Target, a heavy-metal-associated domain-containing protein from Allomuricauda: MSFLSKNIVPDTRGRIFTTNAETMDDLAEIKRQLLKMKGIDDVTIDHKKYPKELVVRTNRMVSVENIQKEVGKLGFDILSKGIFAI

Starting antibody Fv: VH: EVQLVESGGGLVQPGGSLRLSCSASGFIFSQKNMHWVRQVPGKGLVWISFTRGARPKTAYADSVRGRFIISRDNAKNTLYLEMNNLRGEDTAVYYCARDILWIFDWGQGTLVTVSS VL: DIQLTQSPDSLAVSLGERATINCKSSQSFDKDDGRGNLLNWYQQRPGQPPRLLIHWASNRASGVPDRFSGSGFGTDFTLTITSLQAEDVAIYYCQQIYYGIATFGQGTKLEIK

The two are predicted to dock like this:
Amino acid sequence: MSFLSKNIVPDTRGRIFTTNAETMDDLAEIKRQLLKMKGIDDVTIDHKKYPKELVVRTNRMVSVENIQKEVGKLGFDILSKGIFAI
Amino acid sequence: EVQLVESGGGLVQPGGSLRLSCSASGFIFSQKNMHWVRQVPGKGLVWISFTRGARPKTAYADSVRGRFIISRDNAKNTLYLEMNNLRGEDTAVYYCARDILWIFDWGQGTLVTVSS
Amino acid sequence: DIQLTQSPDSLAVSLGERATINCKSSQSFDKDDGRGNLLNWYQQRPGQPPRLLIHWASNRASGVPDRFSGSGFGTDFTLTITSLQAEDVAIYYCQQIYYGIATFGQGTKLEIK
């Protein structure tokens, strides 16, 4: 996995994540928790898709693993779009 | 190493009850959605039920709704399936599965036989 | 409710030859941006639990040989096995999950001719 596959760097477009969270209430809670993380500026929910997507923008380098851990504490999975590691 | 070990299968009479267990290790059980899937010998896989790791939610296949109860004990890393009012068509190998982003990891299965 | 229909129900293929298994879904998951590839393939050898082969239509799982490949988008998906080996004798299942509910195809039995 490359450095960018494991880390988000600042980018105005942000990084797209896919999640198995499905309801607006669950997606809102993920957004709330992610926004508490140091370096995360914005989280935008795209609930029109299935599976659901979130766009995360940062103001510094943020680890994908740390995002996955925080979302996991809520009982959901999240994966950077186009990166499938199992 | 992820391990899922089902137990509690056996022979039961029609109308009887049985409780299956699935002991989980090698991952944070409380964070993961868990499923039961069954397979009649010689036939295909049929999904039965799931339960979420957090923010409670369950669902059931129509064939078992009202008769089967899925539950979990996160402190014991154990998934359960309480099966009531069993019928002959419930005879199957029952698999426990961990769900990560809709991808299943499977246990070895436990056989339930419903016969007079 | 999603329905998955596999074809054929069974097939026999000579060692070293190519096997093709199709799965058709009653529902496309992503009509707008091209992410209609949420479909997994499992292999079940005799007497064993299912094993993941392909996830998200085309991604091989760890430890799965290169001779297994998947393709498809929307409602039509294909599992291809090239250079068939004896250990590939199994039943193959496609699978989707929608709002927690998993659906499996009826299975395709692969035998050596």
């Amino acid at each position: 996995m490359s450095f960018l596959s494991k880390n988000i760097v600042p980018d105005t477009r942000g990084r797209i994540f896919t999640t198995n969270a499905e309801t607006m209430d669950d997606l809102a809670e993920i957004k709330r928790q992610l926004l508490k993380m140091k370096g995360i500026d914005d989280v935008t929910i795209d609930h029109k898709k299935y599976p659901k997507e979130l766009v995360v923008r940062t103001n510094r380098m943020v680890s994908v693993e740390n995002i996955q851990k925080e979302v996991g504490k809520l009982g959901f999975d999240i994966l950077s779009k186009g990166i499938f590691a199992i | 190493e992820v391990q899922l070990v089902e137990s509690g299968g056996g022979l039961v009479q029609p109308g009887g009850s049985l409780r299956l267990s699935c002991s989980a290790s090698g991952f944070i059980f409380s964070q993961k959605n868990m499923h039961w899937v069954r397979q009649v010998p010689g036939k295909g896989l049929v999904w039965i039920s799931f339960t979420r790791g957090a923010r409670p939610k369950t669902a059931y296949a129509d064939s078992v709704r009202g008769r089967f109860i899925i539950s979990r004990d996160n402190a014991k890393n154990t998934l359960y399936l309480e099966m009531n009012n069993l019928r002959g068509e419930d005879t199957a190998v029952y698999y426990c599965a961990r769900d990560i982003l809709w991808i299943f990891d499977w246990g070895q299965g436990t056989l339930v036989t419903v016969s007079s | 409710d999603i329905q998955l229909t596999q074809s054929p129900d069974s097939l026999a293929v000579s060692l070293g030859e190519r096997a093709t298994i199709n799965c058709k879904s009653s529902q496309s998951f992503d009509k707008d941006d091209g992410r209609g590839n949420l479909l997994n393939w499992y292999q079940q050898r005799p007497g064993q639990p299912p094993r993941l082969l392909i996830h998200w239509a085309s991604n091989r799982a760890s430890g799965v040989p290169d001779r297994f490949s998947g393709s498809g988008f929307g409602t039509d998906f294909t599992l291809t096995i090239t250079s068939l080996q004896a250990e590939d004798v199994a039943i193959y299942y496609c699978q989707q999950i929608y709002y927690g509910i998993a659906t499996f195809g009826q299975g395709t039995k692969l035998e050596i001719k």

The site combines a helical edge bearing target D26 and E29, strands containing T18, T19 and L79, and loops that present Y50, P51, D77 and F84. At the start, the heavy chain covers the acidic edge and the strands, while the light chain meets target Y50, K81 and F84. All structures and binding outcomes here come from computation, and none has been measured. Numbering is sequential along each chain, not by an antibody scheme.

The first design combines heavy-chain Q31W/D99E with light-chain Y99G, and it is level with the start by the score. The larger heavy-chain W31 adds a contact with target K69, and heavy-chain E99 reaches far enough to hydrogen bond to target N20. Light-chain G99 gives up the tyrosine's packing on target E22 and Y50. Gains and losses may cancel, and the start remains the current lead.

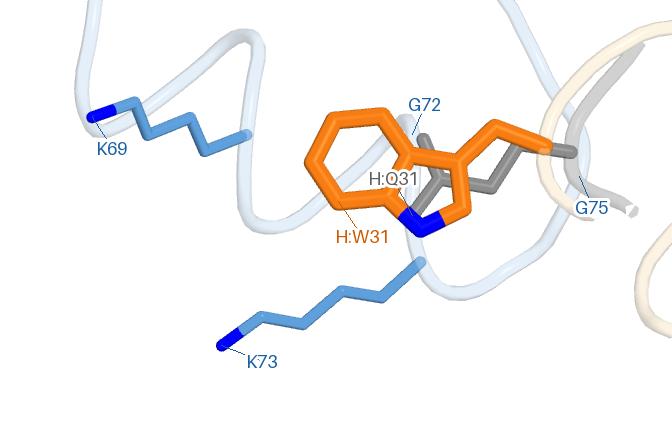
Heavy-chain Q31W beside target K69, G72 and K73, with the old side chain in gray, the new one in orange and target residues in blue. Here and below, any dashes link polar atoms that lie close in one sampled model; some don't hold up in repeat predictions, and the text doesn't count them.

Light-chain R35A/H55N/W56F leaves predicted binding about the same and is not kept. All three positions lose their hold on the target, including packing against target F84, and light-chain D33 loses its salt bridge to target K81. Moving an arginine away from that lysine may compensate, or this patch may simply contribute little.

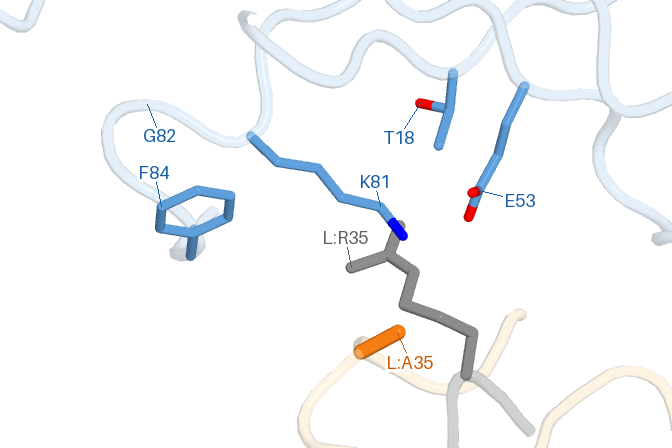
Light-chain R35A near target E53, K81 and F84.

Pairing heavy-chain I100A with light-chain W56I also makes no real difference to the score. The alanine only grazes target D77, and the isoleucine gives up the tryptophan's contacts with target T18, P51 and F84. Neither original side chain looks essential, though both stay in the current lead.

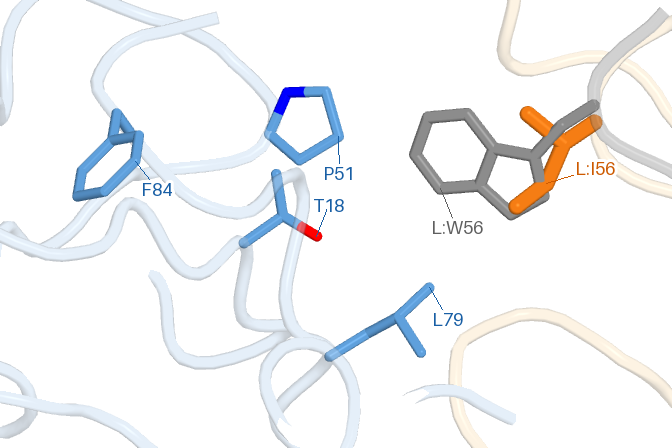
Light-chain W56I with target T18, P51, L79 and F84.

Light-chain Y98D/Y99E is predicted to weaken binding. Both tyrosines lay against target Y50, and the second also touched target E22 and K52. Neither acid keeps a steady contact, the antibody shifts its pose, and heavy-chain R52 loses its salt bridge to target D26. Trading two rings for negative charges near target E22 is a plausible cause, and the design is dropped.

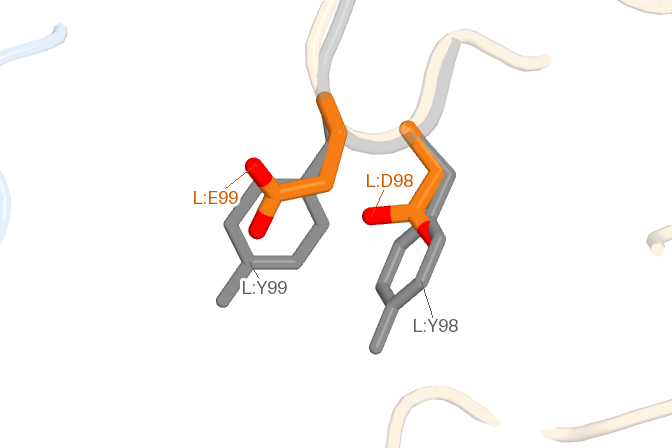
Light-chain Y98D/Y99E, with the old binder overlaid on the new pose and no target residue near enough to draw.

Heavy-chain L101M with light-chain K31D is superior by the score and becomes the current lead. The long, flexible methionine in CDR-H3 keeps the leucine's contacts, including a backbone hydrogen bond to target D77, and extends to target T18. In CDR-L1, an idle lysine becomes an aspartate that pairs with target K81, despite the nearby target E53. Either mutation could account for the gain.

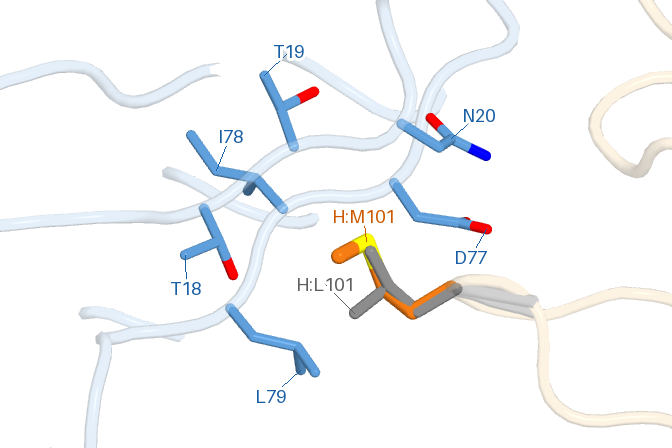
Heavy-chain L101M among target T18, T19, N20, D77 and L79.

Heavy-chain G53A/I100Y plus light-chain Y99F is predicted to strengthen binding further, and all three mutations carry forward. Heavy-chain A53 sets a methyl group against target G75, and its neighbor A54 now meets target G75 and F76. Heavy-chain Y100 rests on target D77, which the isoleucine only brushed in the previous lead. Light-chain F99 loses the hydrogen bond to target K52 but still covers target E22 and Y50. Closer packing probably helps, though the credit cannot be divided.

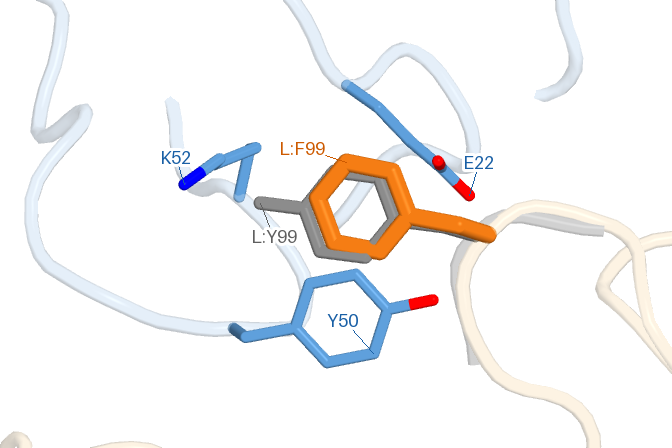
Light-chain Y99F against target E22, Y50 and K52.

With heavy-chain A54W and light-chain A61P, the design is inferior by the score and is set aside. The tryptophan trades target G75 for E29 and L74, while heavy-chain R55 loses its salt bridge to target E29. A bulky ring may disturb the close fit of CDR-H2. The proline makes no steady target contact, but an indirect effect remains possible.

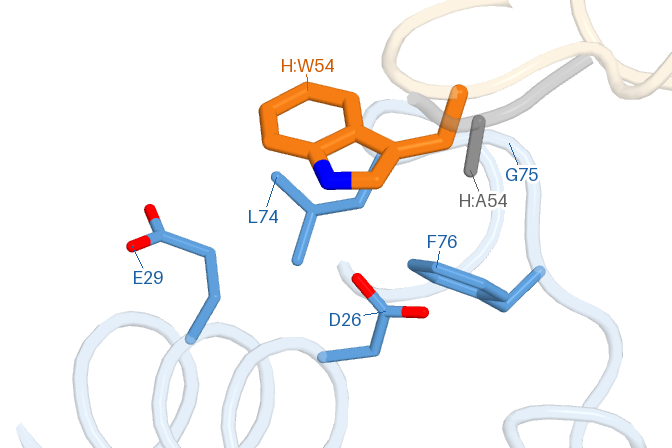
Heavy-chain A54W near target E29, L74, G75 and F76.

Light-chain H55M/W56V has little predicted effect, so the current lead stands. Both replacements still touch target F84, although contacts with target I86 and P51 disappear. This patch seems not to need aromatic partners.

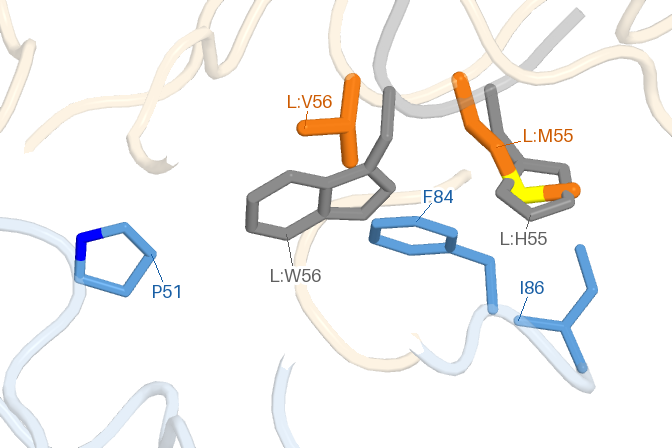
Light-chain H55M/W56V beside target P51, F84 and I86.

Heavy-chain D99E/W102F is predicted to strengthen binding and takes over as the current lead. The longer glutamate hydrogen bonds to target N20, though it remains near the like charge of target D77. The smaller ring keeps target N20 and P51 and exchanges Y50 for T19. Elsewhere, heavy-chain R52 and K57 both gain salt bridges to target E22, suggesting a better seating of the loops. D99E appeared earlier without a net gain, but alongside other mutations, so its share is unclear.

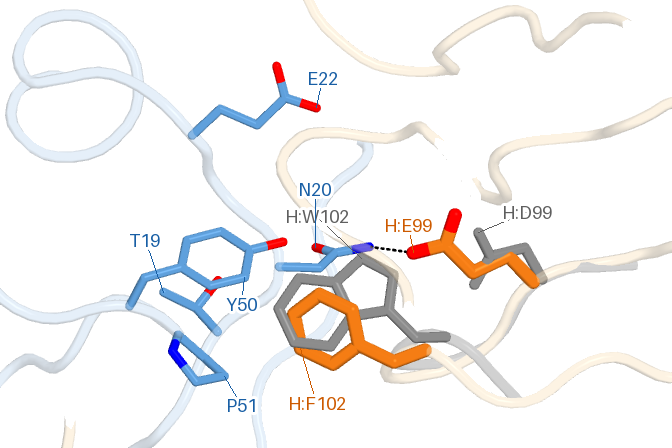
Heavy-chain D99E/W102F with target T19, N20, E22 and P51.

The score hardly moves for heavy-chain M101I with light-chain L38E, and neither is retained. The branched isoleucine loses target I78 but preserves the other packing and the backbone bond to target D77. The glutamate touches target P51 as the leucine did. More than one sizeable aliphatic side chain apparently suits heavy-chain position 101.

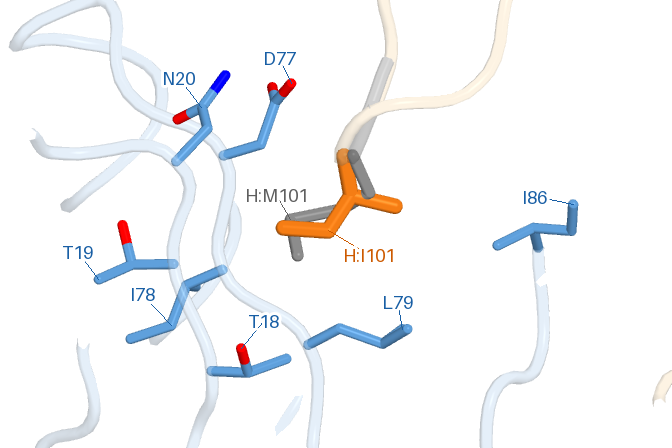
Heavy-chain M101I among target T18, T19, D77, I78 and L79.

Heavy-chain F102Y with light-chain D30N ties with the current lead by the score and is not adopted. The tyrosine hydrogen bonds to target E22, Y50 and the backbone of N20. However, both heavy-chain salt bridges to target E22 vanish, as does the backbone bond between light-chain position 30 and target Y50. The new polar contacts seem only to replace old ones.

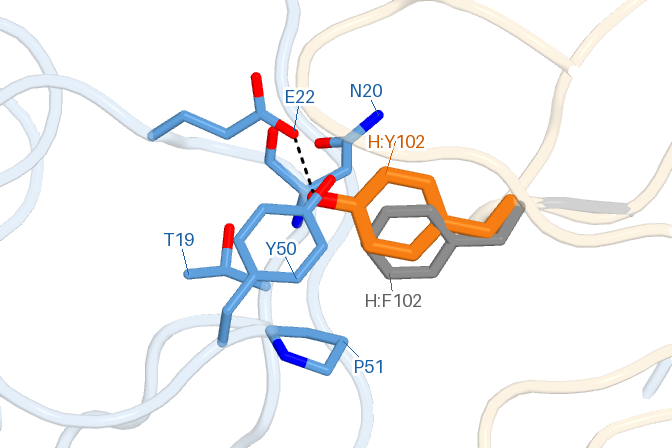
Heavy-chain F102Y beside target N20, E22, Y50 and P51.

Predicted binding weakens with heavy-chain R52H/A54V and light-chain W56D, which are discarded. The histidine loses the arginine's salt bridges to target E22 and D26, and the heavy-chain K57 bridge goes too. The valine contacts target L74 in place of F76, while the aspartate lets go of target P51 and F84. Lost charge pairs, crowding and an acid beside a hydrophobic patch are all possible causes.

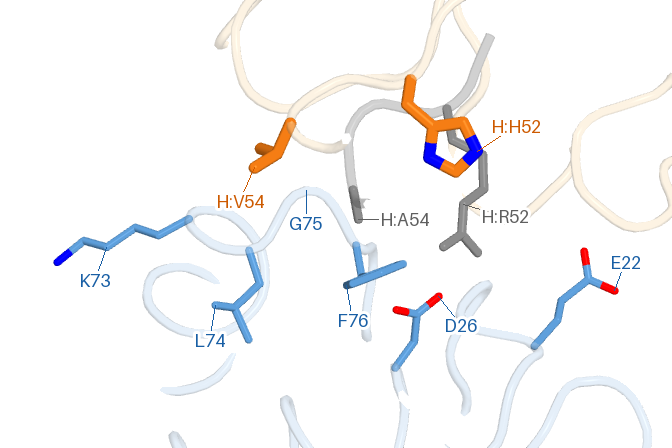
Heavy-chain R52H/A54V near target E22, D26, L74, G75 and F76.

For light-chain D32S/N59I, the prediction is essentially unchanged, and so is the current lead. The serine replaces salt bridges to target K49 and K81 with hydrogen bonds to target E53 and K81, while light-chain D33 pairs with K81 instead. The isoleucine touches target F84 just as the asparagine did. This mixed-charge surface seems to accept several polar arrangements.

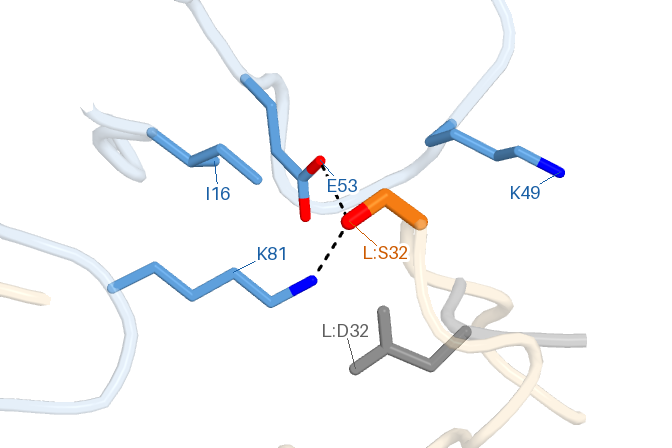
Light-chain D32S with target K49, E53 and K81.

Heavy-chain R52S/A54G comes out even by the score and is not carried forward. The serine loses the bridges to target E22 and D26, and the glycine makes only glancing contact with target L74 and G75. The contacts do not explain this tolerance. It does suggest that losing the arginine was not enough to cause the earlier decline with R52H/A54V and light-chain W56D.

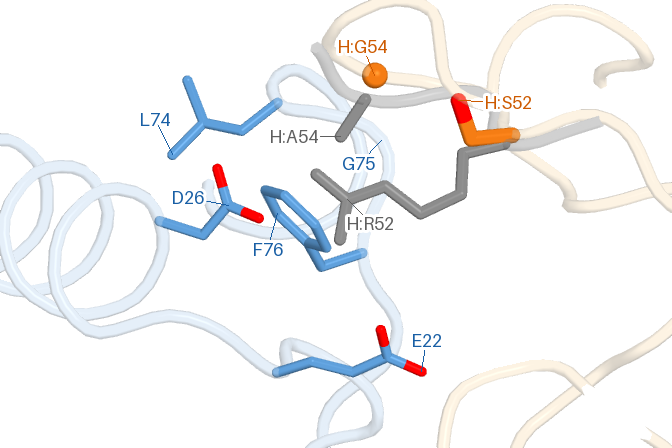
Heavy-chain R52S/A54G near target E22, D26, L74 and G75.

Heavy-chain A53N/Y100F/F102V is inferior by the score, leaving the current lead in place. The asparagine loses the alanine's contact with target G75, and the phenylalanine keeps target D77 while swapping I86 for L79. The valine loses target T19 and N20 and scarcely reaches P51. Removing the ring at position 102 is a likely contributor, though it is not tested alone.

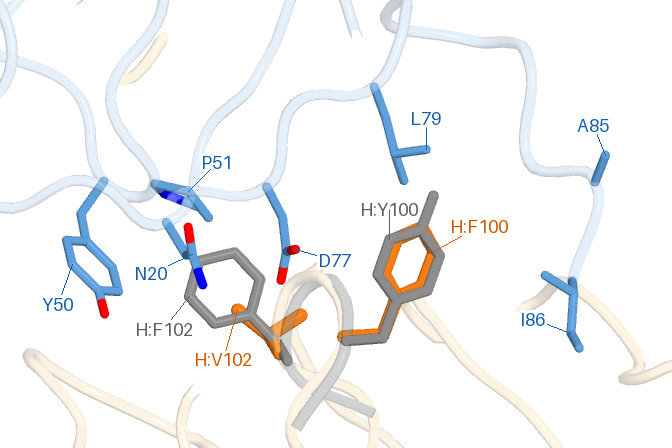
Heavy-chain Y100F/F102V with target N20, P51, D77, L79 and I86.

Heavy-chain A53S with light-chain F99Y neither strengthens nor weakens predicted binding appreciably, and is not kept. The serine sits more loosely against target G75. The restored tyrosine keeps the ring's packing and regains its hydrogen bond to target K52, so the hydroxyl appears optional.

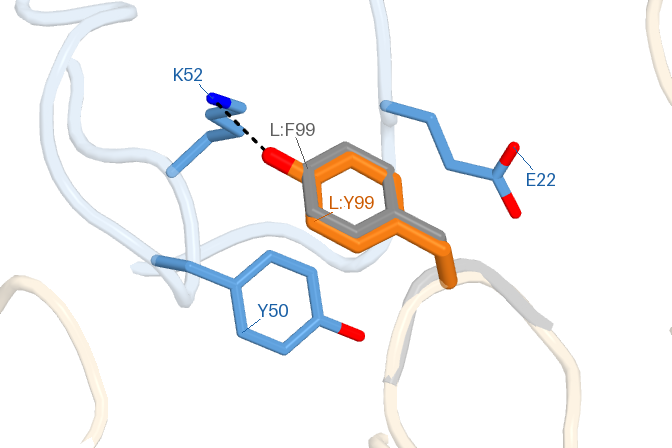
Light-chain F99Y against target E22, Y50 and K52.

The best design overall carries heavy-chain G53A/D99E/I100Y/L101M/W102F and light-chain K31D/Y99F. It is far superior to the start by the score, and its interface is predicted with confidence.

Its sequence: VH: EVQLVESGGGLVQPGGSLRLSCSASGFIFSQKNMHWVRQVPGKGLVWISFTRAARPKTAYADSVRGRFIISRDNAKNTLYLEMNNLRGEDTAVYYCAREYMFIFDWGQGTLVTVSS VL: DIQLTQSPDSLAVSLGERATINCKSSQSFDDDDGRGNLLNWYQQRPGQPPRLLIHWASNRASGVPDRFSGSGFGTDFTLTITSLQAEDVAIYYCQQIYFGIATFGQGTKLEIK

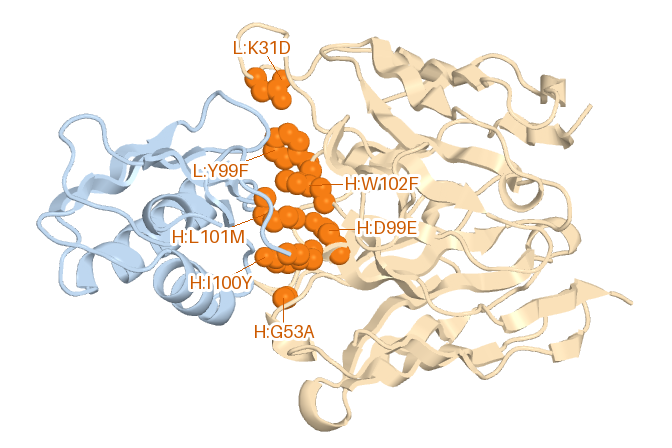
The final complex, with the target in pale blue, the binder in pale orange and side chains that differ from the start as orange spheres.

The predictions favor an interface centered on CDR-H3. Heavy-chain position 101 suits a sizeable aliphatic side chain lying across target T18, T19 and L79, with its backbone bonded to target D77. Heavy-chain position 102 suits an aromatic ring against target N20 and P51. The best design supports these with heavy-chain E99 reaching target N20 and Y100 resting on target D77.

On one flank, the predictions favor small residues at heavy-chain 53 and 54, close to target G75. Basic heavy-chain residues nearby complement target E22, D25, D26 and D77, although R52 can be spared. On the other flank, they favor rings at light-chain 98 and 99 around target Y50, and acidic or polar CDR-L1 residues facing target K49 and K81. Light-chain 55, 56 and 59, by target F84, accept varied uncharged side chains.

The changes to avoid, each seen only in combination, are acids at light-chain 98 and 99, side chains larger than alanine at heavy-chain 54, and loss of the ring at heavy-chain 102.